# Mutations at the interface of a minibinder with an Arc-like domain protein

The target is a bacterial Arc-like DNA binding domain-containing protein. The site lies toward the C-terminal end of the sequence shown, where helices and adjoining loops present aromatic and aliphatic side chains bordered by charged ones.

Target sequence: MAEYRQPKNTLKKQVSLMLPTEIYEGAKRDAKKYNRSMAYHIVETLRITFSEAIQEVQTEREQAAKINILEQFKMQAQAEGRSQNWLKLLESVFWKFAESKPAEDLGPDFQPDLFTFISIMEESHKT

Starting design, a 72-residue minibinder: SPILDALERIADAGVSDPEEYATILAILFEQFIALKRRIRRIERSPDRDEEELARNEADVALIRRIVKKLFQ

The predicted pose of the binder on its target:
């Protein structure tokens, strides 16, 4: 969790591993190529890998959260009796605005303002 | 508001490009959200600034006018 590691008594945990020969020799060659210890190289490679995996999971979670939020908005709009054109506008505006925002910024004040704006757009479309 | 005044001039000149349309609407919505948040903050203040409130509500009305022009 911590963005910087805690003091050394909690920064590292020791493990012992038996590596397949091909992986051992590959890591040894790469560490020598980059002028660093094999242990340092393995840790750095793992750090990069976990960082990428965490980012992918967080990206997927953000997208899923936004999809769920939009579905909740659609359910509310349908319960309010909004037209199909209104719902089409909702989906278009939602994705245009929300794609660059974290899901947490789509909080309680967002939905009423979005619905008001969609209604302004629909009123203008009737002419 | 300088941003909304510029968007009104663009709307008056006419917009035919769908991507330009979408960009303008996104900017208008961001401005609308910001204005609504400011209005709520002012309305909740014990010493509410009526002049600032009127300015922000005028900008909301300007947004409504710009949206109407875009869909003419």

All structures and changes in binding are computed predictions, and none is confirmed by measurement. The binder meets the site with its second and third helices, and each round mutates the running best, initially the starting design.

## Helix 2 and the aromatic patch

In round 1, Phe29→Val, Ile33→Gly, Lys36→Tyr and Ile63→Leu confer greatly diminished predicted binding, judged against the running best. Before mutation, binder Phe29 rests against target Val93, Phe97, Phe110, Leu114 and Phe117. Binder Ile33 and Lys36 lie against target Asp113, while binder Ile63 only grazes target Phe117. The variant cannot be placed reliably on the target, so its contacts are unknown. Glycine may destabilize helix 2, but its effect cannot be separated from the others.

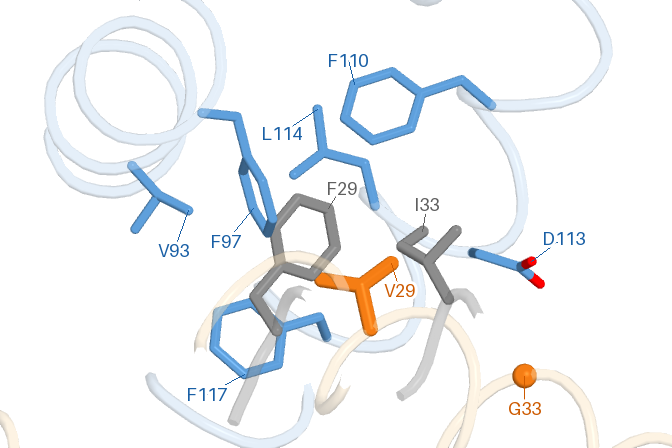
Phe29→Val and Ile33→Gly are shown near target Phe97, Phe110, Asp113 and Phe117, with old side chains gray, new ones orange and target residues blue. The close-ups each come from a single predicted structure, whose polar contacts are dashed; the description keeps to bonds found in a majority of the models.

For the Ala26→Leu and Ile33→Val variant of round 2, the predicted strength of binding stays about the same. Binder Leu26 keeps alanine's contact with target Lys96 and also reaches Phe97, whereas the shorter Val33 nearly loses touch with target Asp113. A small gain may offset a small loss, or neither may matter. The mutations are not carried forward.

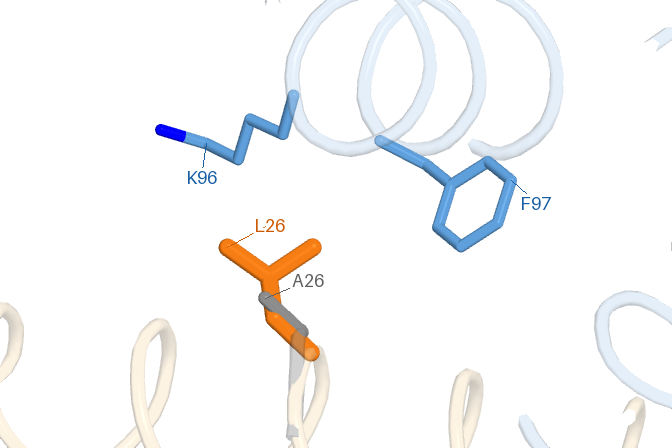
Ala26→Leu is shown beside target Lys96 and Phe97.

## Contacts across helices 2 and 3

Against the running best, the round 3 variant, Ala26→Asp, Arg40→Phe, Lys68→Leu and Phe71→Ser, loses heavily on predicted affinity. No dependable bound arrangement emerges. Phenylalanine cannot replace the salt bridge from binder Arg40 to target Asp113, and serine offers little of the surface that binder Phe71 lays against target Met121, Ser124 and His125. Either loss could contribute, as could the changes beside target Lys96 and Ser124 at binder positions 26 and 68.

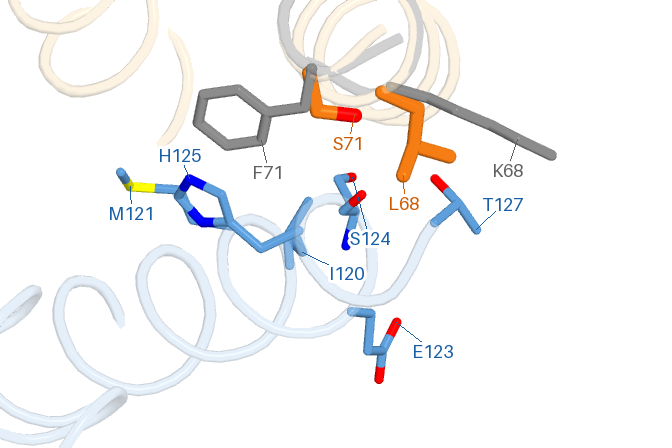
Phe71→Ser and Lys68→Leu are overlaid on the earlier design's pose, near target Met121, Ser124 and His125.

In round 4, the computed effect of Phe29→Tyr, Arg40→Lys, Arg64→Pro and Phe71→Leu on affinity is strongly detrimental. Binder Arg64 originally leans on target Ile120 from helix 3. Proline lacks the backbone amide hydrogen that a helix needs and may distort this segment, while tyrosine would bring a hydroxyl into the target's hydrophobic patch. Both explanations are tentative because the variant's position is unresolved.

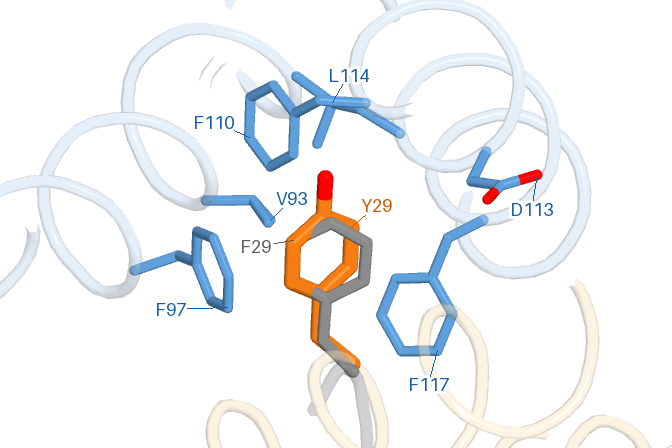
Phe29→Tyr is overlaid on the earlier design's pose, among target Phe97, Phe110, Leu114 and Phe117.

The affinity of the round 5 variant, Leu28→Phe, Phe29→Met, Phe32→Tyr and Lys36→Ala, is estimated to be far lower than that of the running best. Binder Leu28, Phe29 and Phe32 all meet target Phe117, and Phe32 also covers target Asp113, Thr116 and Ile120. The replacements are largely hydrophobic yet yield no trustworthy complex, which suggests that shape matters here as well as hydrophobicity.

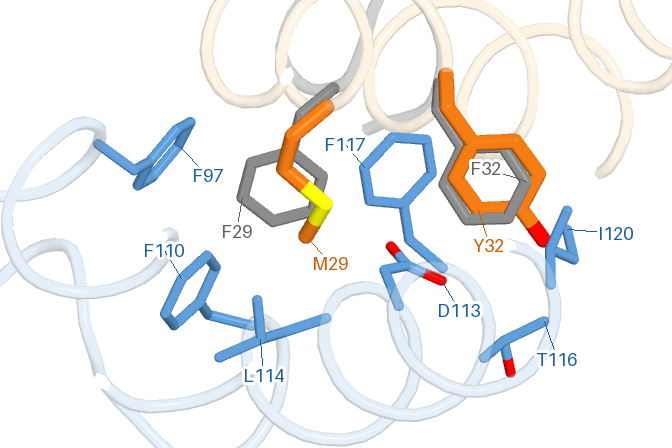
Phe29→Met and Phe32→Tyr are shown with target Phe97, Thr116, Phe117 and Ile120.

In round 6, Leu28→Phe, Ile33→Ala, Arg64→Gly and Val67→Glu confer much weaker modelled binding than the running best. Binder Val67 normally sits against target Phe117, Ile120 and Met121, a nonpolar surface where burying a carboxylate would probably be costly. Glycine may also loosen helix 3. With the variant's placement uncertain, no single cause can be assigned.

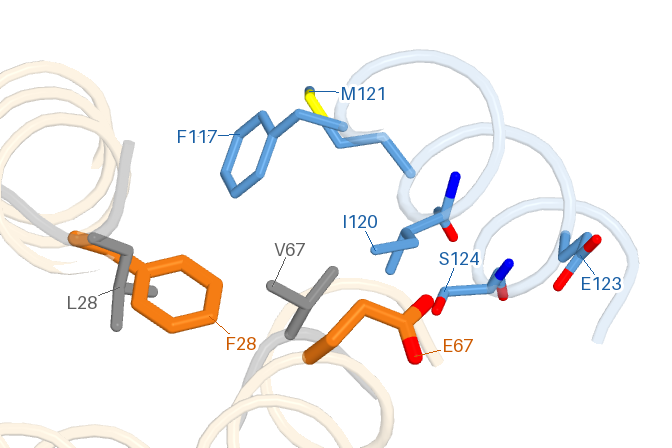
Val67→Glu and Leu28→Phe are overlaid on the earlier design's pose, near target Phe117, Ile120 and Met121.

## The charged border

For the Glu30→Ile and Arg40→Leu variant of round 7, the predicted strength of binding shrinks sharply. In the running best, binder Glu30 touches target Phe97 and forms a salt bridge with target Lys101, while binder Arg40 pairs with target Asp113. Aliphatic side chains can make neither bridge, and the variant finds no well-defined position. These charge pairs may help to orient helix 2.

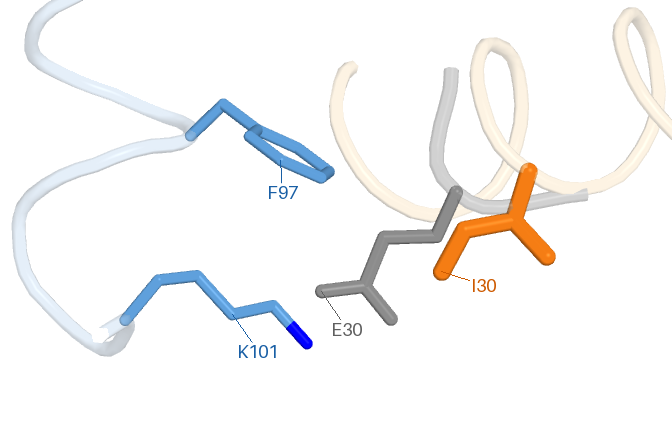
Glu30→Ile is shown beside target Phe97 and Lys101.

## The hydrophobic centre and its neighbours

Against the running best, the round 8 variant, Leu28→Tyr, Phe29→Leu, Arg40→Lys and Phe71→Leu, loses by a wide margin on computed affinity. Its contacts cannot be established. Tyrosine may crowd target Phe117, the leucines offer less surface than the rings they replace, and lysine keeps the charge facing target Asp113 without arginine's reach. Several modest mismatches may add up.

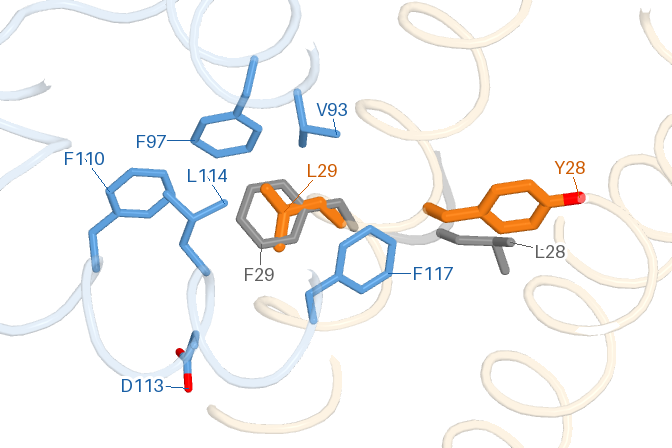
Phe29→Leu and Leu28→Tyr are shown with target Val93, Phe97, Phe110 and Phe117.

In round 9, the expected effect of Ala22→Tyr, Phe29→Trp, Glu30→Tyr and Phe32→Ile on affinity is severely detrimental. Larger side chains replace binder Ala22, which only brushes target Lys96, and binder Phe29, which is already well surrounded. The charge that pairs with target Lys101 disappears, as does the ring over target Thr116 and Ile120. Crowding and lost contacts are both plausible, but there is no reliable complex to distinguish them.

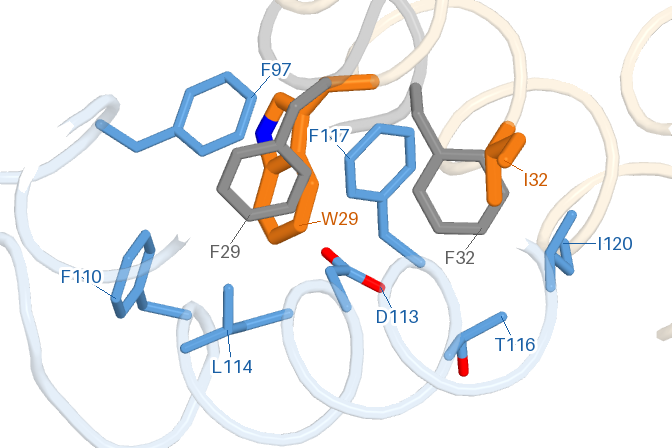
Phe29→Trp and Phe32→Ile are shown with target Phe97, Phe110, Phe117 and Ile120.

The affinity of the round 10 variant, Phe29→Lys and Phe32→Lys, is estimated to be far below that of the running best. Together, the original rings cover much of the target's hydrophobic surface, from Val93 and Phe97 to Phe117 and Ile120. Lysines would have to shed water to lie there, which probably explains why no convincing bound arrangement is found.

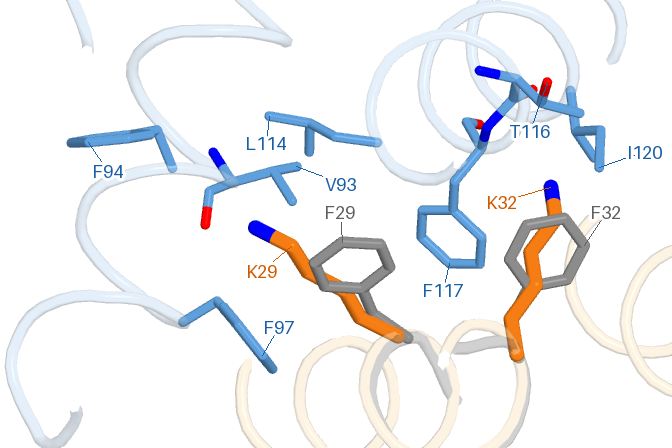
Phe29→Lys and Phe32→Lys are overlaid on the earlier design's pose, near target Phe97, Leu114, Phe117 and Ile120.

In round 11, Phe29→Val and Phe71→Met confer improved predicted binding, judged against the running best. Binder Val29 retains target Val93, Phe97 and Phe117 but gives up Phe110 and Leu114. Binder Met71 meets target Met121, Ser124 and His125, just as phenylalanine does. Flexible methionine may fit this surface more comfortably, although the contacts alone do not explain the gain. Valine is evidently tolerated at position 29, so the round 1 loss probably involves the accompanying mutations. Both changes enter the new running best.

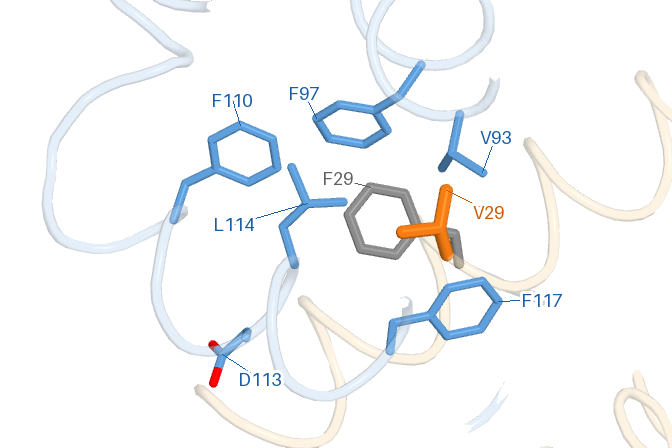
Phe29→Val is shown among target Val93, Phe97, Phe110, Leu114 and Phe117.

## Along the length of helix 2

For the Tyr21→Phe and Ile33→Arg variant of round 12, the modelled strength of binding shrinks greatly. Binder Tyr21 has no lasting contact with the target, while Ile33 in the running best now lies against target Phe97 and Phe110. The variant cannot be positioned with confidence. Arginine may fit poorly among these particular neighbours, or removing the tyrosine hydroxyl may affect the binder's own fold.

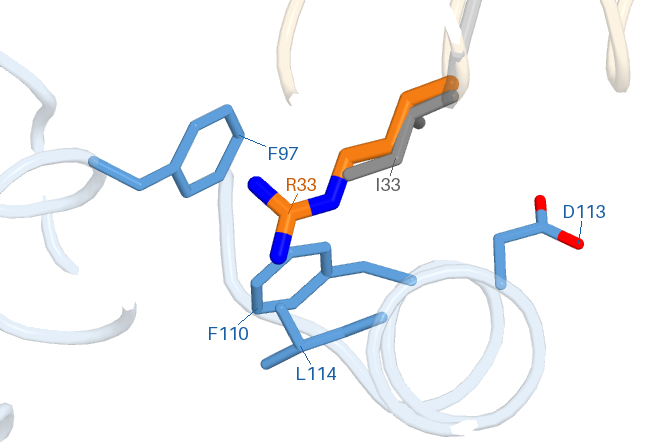
Ile33→Arg is overlaid on the earlier design's pose, near target Phe97, Phe110 and Asp113.

Against the running best, the round 13 variant, Glu19→Val and Arg40→Asp, loses substantially on predicted affinity. Binder position 19 makes no persistent target contact before or after mutation. At position 40, the salt bridge to target Asp113 vanishes and nothing replaces it. The charge reversal is the likelier cause, since aspartate would be repelled by target Asp109 and Asp113, though it is not tested alone.

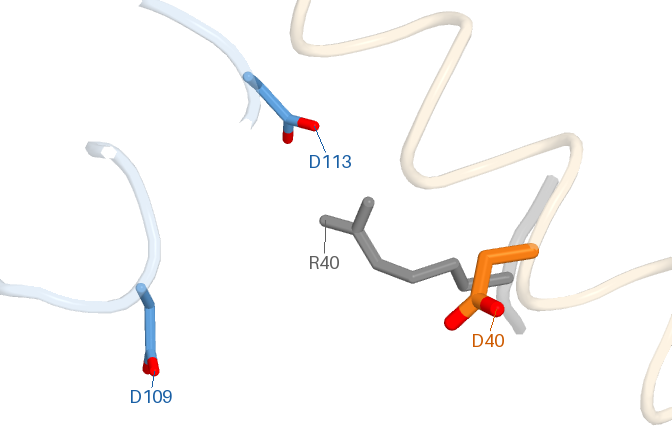
Arg40→Asp is shown with target Asp109 and Asp113.

In round 14, the predicted effect of Leu25→Phe, Phe32→Leu, Arg40→Tyr and Met71→Phe on affinity is highly detrimental. Binder Leu25 and Met71 both touch target Met121, and rings at both positions may crowd it. The variant also lacks the Phe32 ring that meets target Phe117 and the positive charge that Arg40 offers target Asp113. Its binding geometry is undetermined, so these possibilities remain entangled.

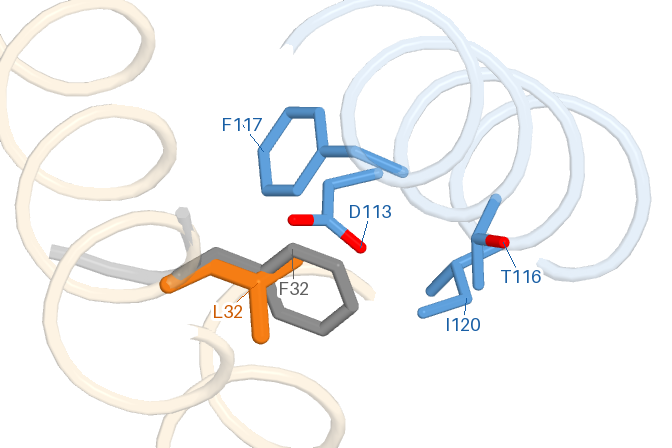
Phe32→Leu is overlaid on the earlier design's pose, beside target Asp113, Thr116, Phe117 and Ile120.

The affinity of the round 15 variant, Ala22→Leu, Val29→Phe, Ile33→Arg and Ala34→Ser, is estimated to be higher than that of the running best. Binder Leu22 settles against target Ser92 and Lys96, where alanine only skims the lysine. The restored Phe29 loses target Val93, keeps Phe97 and Phe117, and adds Phe110, Asp113 and Leu114. Binder Arg33 gives up isoleucine's contact with target Phe97, stays against Phe110 and forms a hydrogen bond to the backbone of target Leu106. Binder position 34 remains out of steady contact.

Elsewhere, binder Thr23 gains a hydrogen bond to target Lys96 and binder Arg40 reaches target Asp109, although binder Glu19 comes near the like-charged target Glu99. The wider contact along helix 2 plausibly underlies the gain, but no mutation can be credited individually. The contrast with round 12 suggests that the effect of Arg33 depends on the residues that accompany it. All four mutations are carried forward.

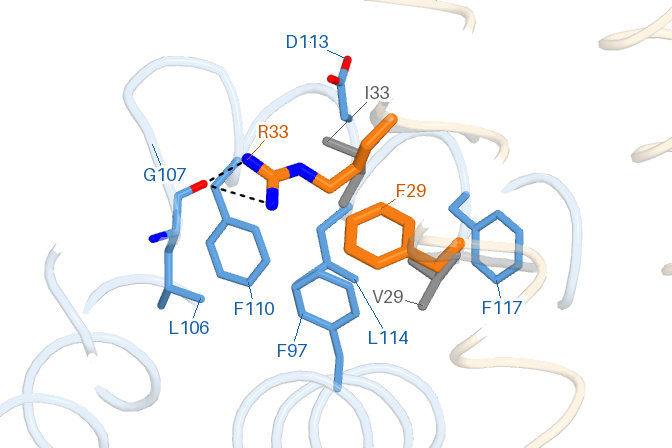
Val29→Phe and Ile33→Arg are shown with target Phe97, Leu106, Phe110 and Phe117.

## Positions outside the contact face

In round 16, Ile10→Thr and Glu57→Gln confer essentially no change in predicted binding, judged against the running best. These binder positions, in helices 1 and 3 respectively, make no sustained target contact with either side chain, which probably explains the tie. A backbone hydrogen bond appears between binder Met71 and target His125 without evident benefit. Neither mutation is kept.

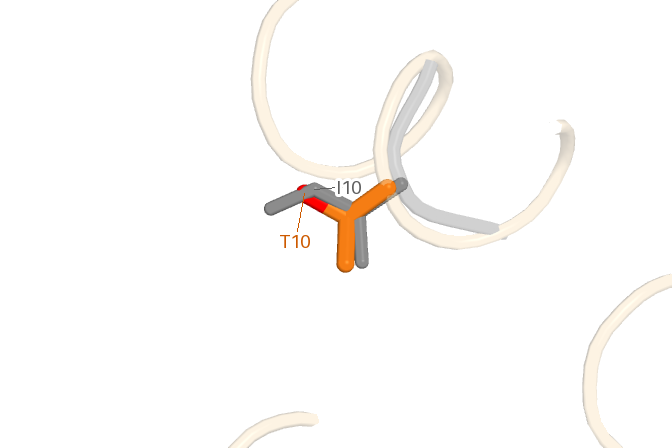
Ile10→Thr is shown with no target residue close enough to be drawn.

## The interface as a whole

The best design overall comes from round 15, and its predicted binding is far better than that of the starting design. Its net mutations are Ala22→Leu, Ile33→Arg, Ala34→Ser and Phe71→Met.

Final design: SPILDALERIADAGVSDPEEYLTILAILFEQFRSLKRRIRRIERSPDRDEEELARNEADVALIRRIVKKLMQ

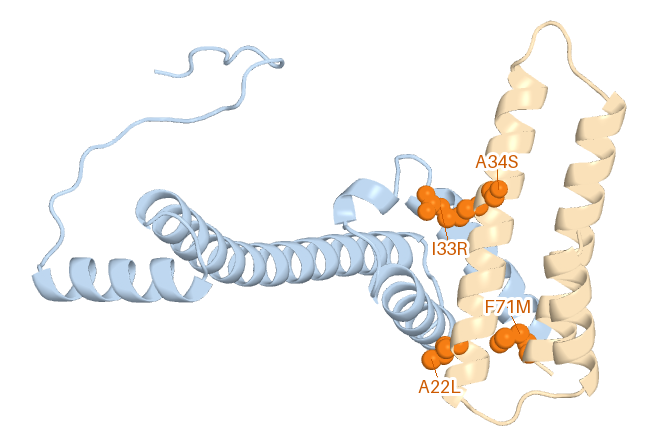
The final complex is shown with the target pale blue, the binder pale orange and the side chains that differ from the start as orange spheres.

The predictions favor a closely fitted hydrophobic face around target Phe117, built from binder Leu28, Phe29, Phe32 and Val67. Position 29 accepts valine in one setting, although phenylalanine covers more of the patch, and every variant that replaces Phe32 fares much worse. Beside this centre, the favored side chains are nonpolar and of moderate size: binder Leu25 and Met71 against target Met121, and binder Leu22 against target Ser92 and Lys96.

At the border, the predictions favor complementary charge, with binder Glu30 facing target Lys101 and binder Arg40 facing target Asp109 and Asp113. In the final setting, position 33 suits an arginine that can lie along target Phe110 and reach the backbone of target Leu106.

The predictions disfavor charges at binder positions 29, 32 and 67, loss of the salt bridges, glycine or proline within the contacting helices, and reshaping several central side chains at once. Because every round combines mutations, each of these single-position preferences is an inference.